The starting design is a 64-residue minibinder set against a DUF4251 domain-containing protein from Odoribacteraceae.

Target sequence: MKNIFLLFLCLASLMFTARAQENRKAKDSGFEKSIALAESNRFLIEVNRAFPLGGKSVDLFSNRGRITVTDSIAKGFLPFFGRAYSSLPGEDGGISFDGKMEKRELKVKEKKKGKHLLYRFSVKGENDTYELFLDITANGSCSLSVRSNRKSQISYEGTISPLPSGTPEH

Starting binder sequence: EKLDYKKYFKNSAAIRFFKFFIDFFGDDFLNDDEIKKYFKKYKSGKIDDEELFNFFYKFIEKNR

Co-folded model of the target and the binder:
């Protein structure tokens, strides 16, 4: 009788330990998926809210920004809100680029709520050079900060995901 | 005499941006006297948010 009761207690402890280990593996797997996606240099960033320096945040429901990274090329458009320090005739108000990524850097940083993947690069647009800073978490959430010469600094929030089907490979 | 940068910023967007900045570069630069001077200029209105952050980037680039 006592030995059977101890056996049940041991089995219950093993079940609790196994459940804790599964949760840790799930978190690590989510982060490993995010790092693999970023390291592949084939991913989509979509942003749903902008945070202009010195202003109120802006919801992007009807005007989402997108960045596609395909190998060495970053192509994107981001709605811009803030000050433009100089504008050229015919220039729109957004952040637009389609070119080779330079100064690409990827590192992992441990933060209070878990690991973050920090991904940065620069890319030339038509009349500016943009420096992009991505902060990516295990659940695929992404924060994006953009520095430029002609526009005030701005950040965004959104997500990282795989490139859509039919994205060119060249 | 550690600088409490949150007291210097006038809005949550600037604080959010600065937190993002220190996540990438660390916060050791906050001990620098020139950085502290720029925070004081910012608080007094002599420079704006953009000028402050542009100086931070230049400082980090120079000292990398």
């Amino acid at each position: 009788m006592k030995n059977i009761f101890l056996l049940f207690l041991c089995l219950a402890s093993l079940m609790f330990t196994a459940r804790a280990q599964e949760n840790r593996k799930a978190k690590d797997s989510g982060f490993e998926k995010s790092i693999a996606l970023a390291e592949s240099n084939r991913f989509l960033i979509e942003v749903n809210r902008a945070f202009p320096l010195g202003g109120k945040s802006v919801d992007l429901f009807s005007n989402r920004g997108r960045i596609t990274v395909t190998d060495s090329i970053a192509k994107g458009f981001l709605p811009f809100f803030g000050r433009a320090y100089s504008s050229l005739p015919g220039e729109d108000g957004g952040i637009s680029f389609d070119g080779k990524m330079e100064k690409r850097e990827l590192k992992v940083k441990e933060k209070k709520k878990g690991k973050h993947l920090l991904y940065r690069f620069s890319v030339k647009g038509e009349n500016d050079t943009y420096e992009l800073f991505l902060d990516i978490t295990a659940n695929g959430s992404c924060s994006l900060s953009v520095r430029s010469n002609r526009k005030s600094q701005i950040s965004y929030e959104g997500t990282i995901s795989p490139l859509p089907s039919g994205t060119p490979e060249h | 005499e550690k600088l409490d940068y949150k007291k210097y910023f006038k809005n949550s967007a600037a604080i959010r941006f600065f937190k993002f900045f220190i996540d990438f570069f660390g916060d050791d630069f906050l001990n620098d006297d020139e950085i502290k001077k720029y925070f004081k200029k910012y608080k007094s209105g002599k420079i704006d948010d953009e000028e402050l952050f542009n100086f931070f980037y230049k400082f980090i680039e120079k000292n990398r």

The binder lays helices 1 and 4 across the target's strands and adjoining loops. From helix 1, Phe20 rests on target residues Asp135, Ser143, Leu144 and Ser145, while Phe24 and Phe25 meet the target's Arg120 and Phe133. Helix 4 runs past target residues Leu53, Gln153 and Arg147. All structures and effects on binding described here are computed estimates, not measurements.

With binder Phe24 to Leu, the predicted association with the target deteriorates. Phe24 lies against target residues Leu118, Arg120, Phe133 and Leu134, whereas the leucine variant cannot be placed reliably. A smaller, branched side chain may cover this patch poorly.

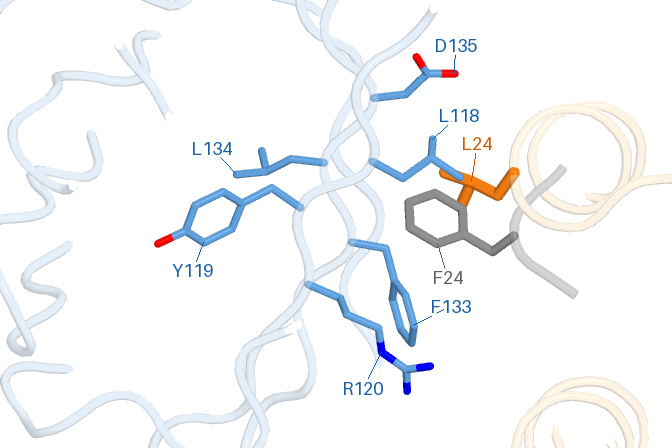
Phe24 to Leu near target Leu118, Arg120 and Phe133, with the old side chain gray, the new one orange and target residues blue. Dashes in these pictures mark polar contacts in a single prediction; the description keeps to bonds found in a majority of the models.

Against the starting design, Phe24 to Trp ties on predicted binding. The larger ring keeps target residues Leu118, Arg120 and Phe133, gives up Leu134 and reaches Glu105 and Tyr119. The site appears to accommodate a second aromatic side chain without rewarding the extra bulk.

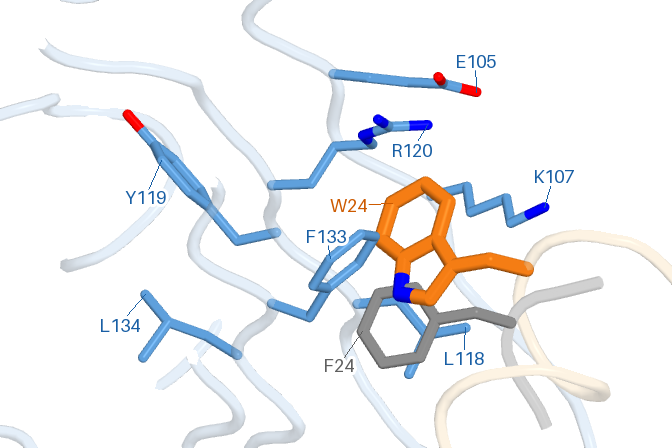
Phe24 to Trp near target Glu105, Leu118, Tyr119, Arg120 and Phe133.

Combining Phe24 to Leu with Tyr57 to Arg makes for a worse predicted binder. Tyr57 originally contacts the target's Phe133, Arg147 and Gln153, but this variant has no dependable pose. Since Leu24 alone has the same effect, the contribution of Arg57 is unknown.

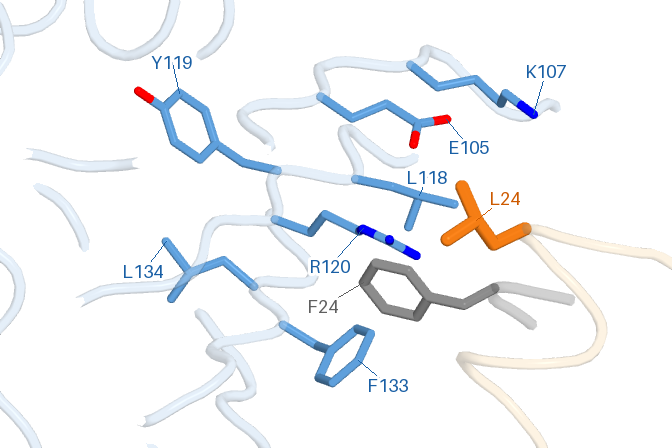
Phe24 to Leu, from the double substitution, near target Leu118, Arg120 and Phe133.

The Arg64 to Gln variant is expected to bind more tightly than the starting design. The terminal arginine forms a salt bridge with target Glu105 but also approaches the like-charged Arg120; glutamine makes no lasting contact. Relief of that repulsion may outweigh the lost bridge. Elsewhere, binder Glu61 pairs with target Arg147, Arg16 hydrogen-bonds to the backbone of target Tyr156, and Phe17 reaches target Ser155. Gln64 is carried forward.

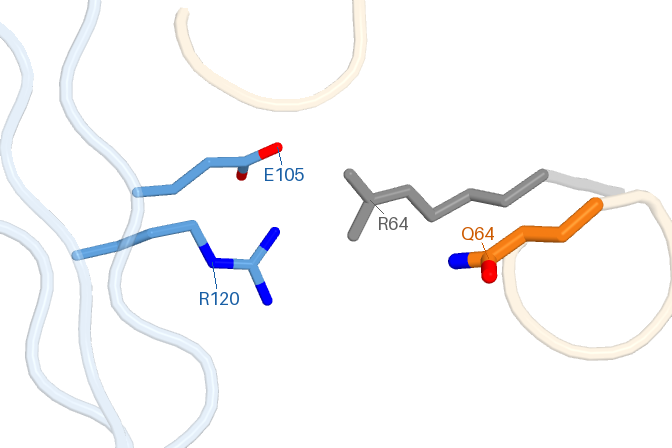
Arg64 to Gln near target Glu105 and Arg120.

With Arg16 to Glu, the modelled association weakens. Arg16 leans on the target's Phe51 and hydrogen-bonds to Ser155 and the Tyr156 backbone, while the glutamate variant finds no reliable placement. Charge reversal plausibly removes these hydrogen bonds and brings an acid near target Glu157.

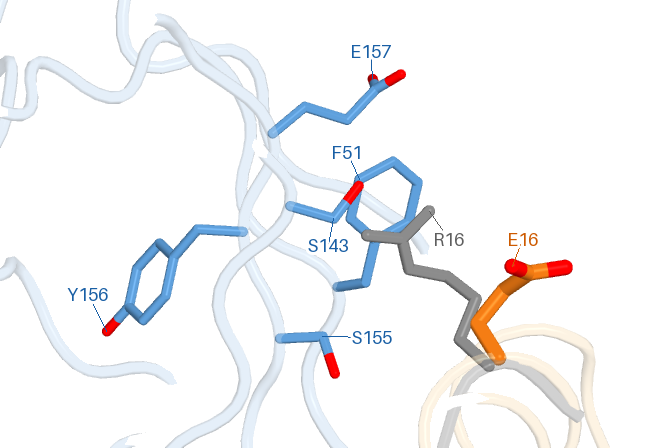
Arg16 to Glu near target Phe51, Ser155, Tyr156 and Glu157.

Against the best design so far, Asn11 to Thr together with Phe24 to Ile loses on computed binding. Asn11 only grazes target Gly54, and Thr11 has no persistent partner. The binder shifts, taking Ile24 off the Leu118 and Phe133 patch and onto target Asp135 and Ser145, and Arg16 loses its hydrogen bonds to Ser155 and Tyr156. Loss of the ring is a plausible cause, although neither substitution is tested alone.

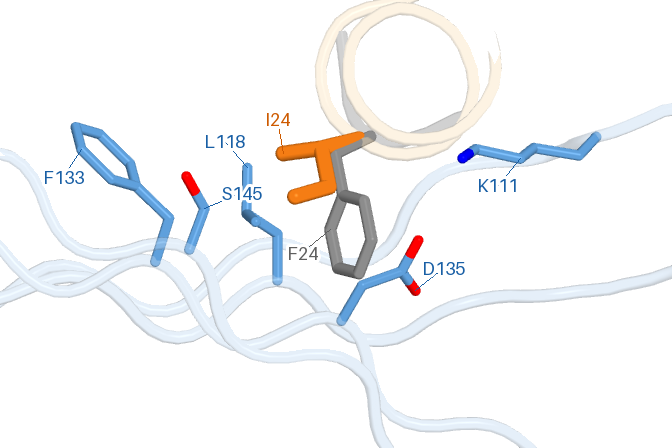
Phe24 to Ile near target Leu118, Phe133, Asp135 and Ser145, with the old binder laid onto the new pose.

Asp49 to Ala leaves predicted binding essentially unchanged. Both side chains touch target Leu53, suggesting that the carboxylate is dispensable. Binder Ala13 also gains contact with Leu53, while Phe17 loses the target's Ile154 and Ser155.

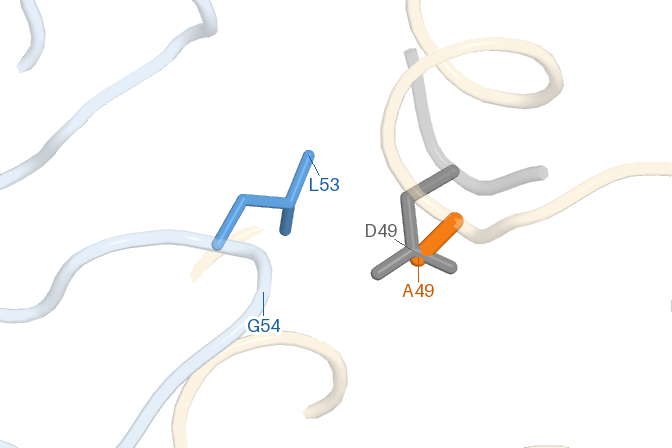
Asp49 to Ala near target Leu53 and Gly54.

The Phe20 to Ile variant is expected to bind about as tightly as the best design so far. Isoleucine keeps target Ser143 and Ser145 but no longer reaches Phe133, Asp135 or Leu144, and binder Arg16 gains a hydrogen bond to Ser143. A ring seems unnecessary here, though the substitution is not adopted at this stage.

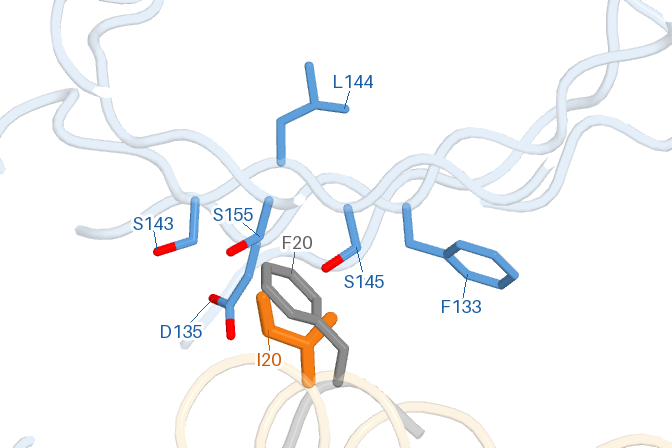
Phe20 to Ile near target Phe133, Asp135, Ser143 and Ser145.

With Phe20 to His, the computed association holds. Histidine preserves the phenylalanine's contacts and adds hydrogen bonds to target Ser143 and Ser145. These may only repay the cost of removing polar groups from water.

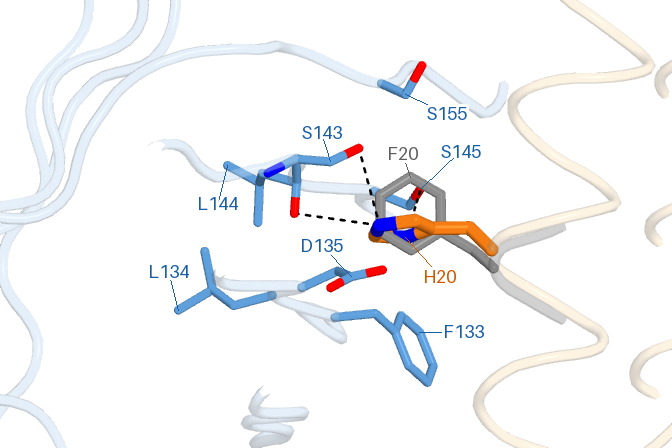
Phe20 to His near target Asp135, Ser143, Leu144 and Ser145.

Against the best design so far, Phe20 to Tyr loses on modelled binding. Tyrosine hydrogen-bonds to target Ser143 and touches Ser145, but relinquishes Phe133, Asp135 and Leu144. Binder Phe17 also loses target Leu53, and Phe25 loses Arg120. Because isoleucine and histidine are tolerated, the problem may be tyrosine's greater length.

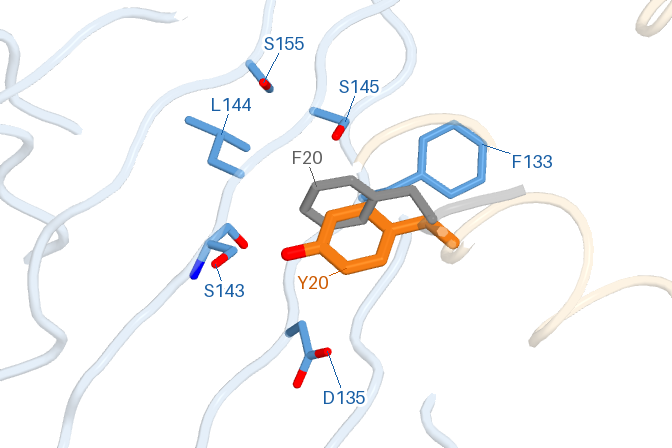
Phe20 to Tyr near target Phe133, Asp135, Ser143 and Ser145.

Asp49 to Asn makes for a weaker binder in the prediction. Contact with target Leu53 persists, although binder Arg16 loses its hydrogen bond to target Tyr156. Charge removal alone is an unlikely cause, given the alanine result, and the local contacts offer no explanation.

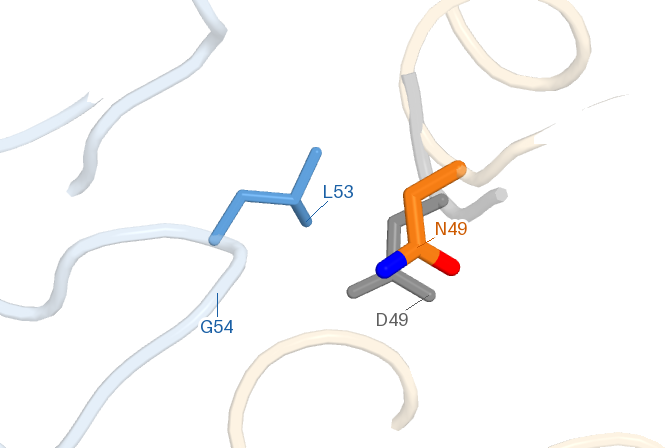
Asp49 to Asn near target Leu53 and Gly54.

The Phe17 to Met variant is predicted to bind more tightly than the best design so far. Methionine retains target Leu53, Gln153 and Ile154 and drops Ser155. No new contact accounts for the gain, but a flexible hydrophobic chain may fit between strand and loop more easily than a rigid ring. Met17 is carried forward with Gln64.

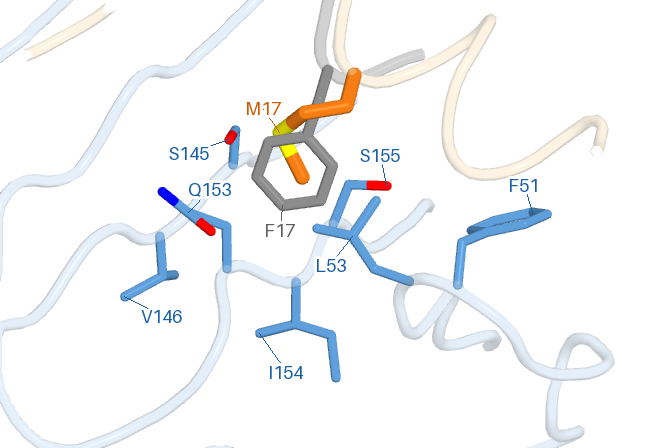
Phe17 to Met near target Leu53, Gln153, Ile154 and Ser155.

With Phe24 to Met, the predicted association deteriorates. Methionine still touches target Leu118 and Phe133, but loses the contact with Arg120 and the backbone hydrogen bond to Lys107. Together with the leucine, isoleucine and tryptophan variants, this suggests that the patch prefers a broad aromatic face.

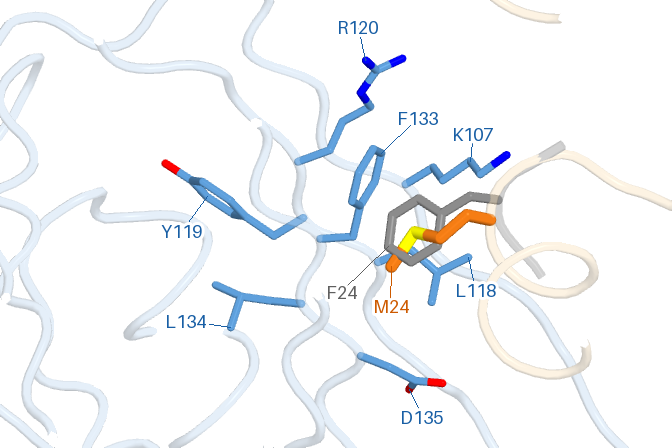
Phe24 to Met near target Lys107, Leu118, Arg120 and Phe133.

Against the best design so far, Phe25 to Tyr is predicted to bind less well. The ring's packing against target Arg120 and Phe133 gives way to a hydrogen bond with Arg120. That polar contact apparently fails to compensate for the lost nonpolar surface.

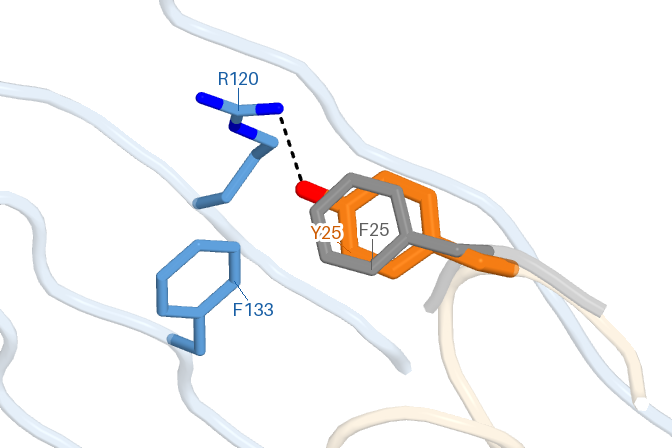
Phe25 to Tyr near target Arg120 and Phe133.

Asp49 to Glu makes for a poorer predicted binder. The longer acid still rests on target Leu53, while the salt bridge between binder Glu61 and target Arg147 disappears. That loss could contribute, but the contacts at position 49 do not explain it.

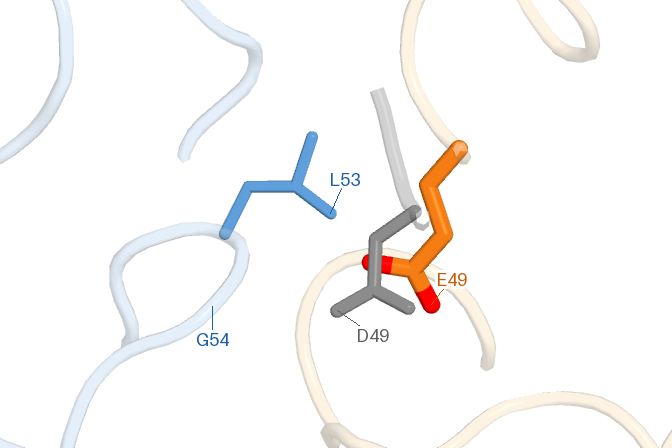
Asp49 to Glu near target Leu53 and Gly54.

The variant combining Phe20 to Ile with Glu61 to Tyr is expected to bind far more tightly than the best design so far. Ile20 again confines itself to target Ser143 and Ser145. Tyr61 exchanges the salt bridge to target Arg147 for hydrogen bonds to Arg120 and Glu131, and packs against Glu131, where an acidic binder residue risks repulsion. Binder Phe24 gains target Tyr119 and Leu134, and Glu50 bonds to the Gln153 backbone, while Arg16 loses its bond to Ser155. The earlier neutral result for Ile20 points toward Tyr61, but that comparison preceded Met17 and tyrosine is never tested alone, so the gain belongs to the pair. Both are retained.

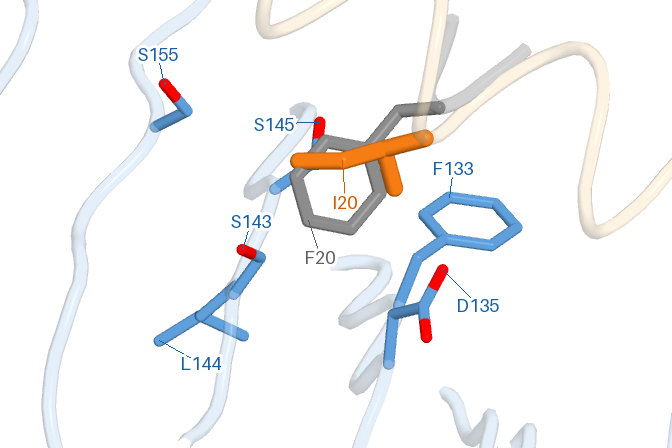
Phe20 to Ile, from the double substitution, near target Phe133, Asp135, Ser143 and Ser145.

The best design overall carries Met17, Ile20, Tyr61 and Gln64. Its interface is modelled with confidence, and its predicted binding far exceeds that of the starting design.

Final binder sequence: EKLDYKKYFKNSAAIRMFKIFIDFFGDDFLNDDEIKKYFKKYKSGKIDDEELFNFFYKFIYKNQ

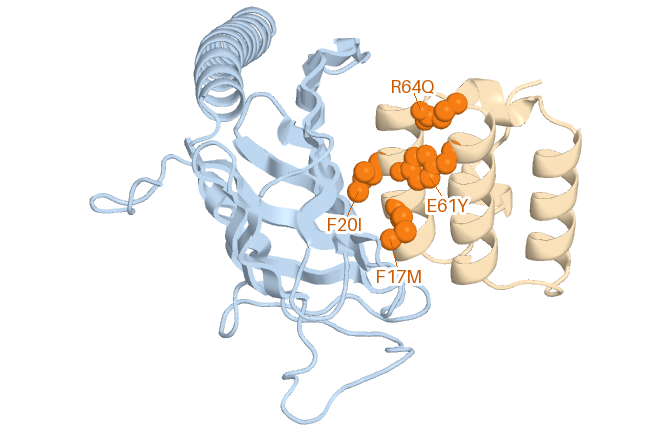
The final complex, with the target pale blue, the binder pale orange and side chains that differ from the start as orange spheres.

For this target, the predictions favor an aromatic residue at binder position 24 and phenylalanine at 25, covering the patch around the target's Leu118, Arg120 and Phe133. They favor arginine at 16, which ends up beside target Phe51 and paired with Glu157, and methionine at 17 against Leu53 and Ile154. Position 20, over target Ser143 and Ser145, accepts phenylalanine, histidine or isoleucine, and the strongest prediction combines isoleucine there with tyrosine at 61, linking target Arg120 and Glu131. Neutral glutamine is preferred to arginine at 64, and aspartate or alanine suits 49. The predictions argue against nonaromatic residues at 24, glutamate at 16, tyrosine at 20 or 25, and asparagine or glutamate at 49.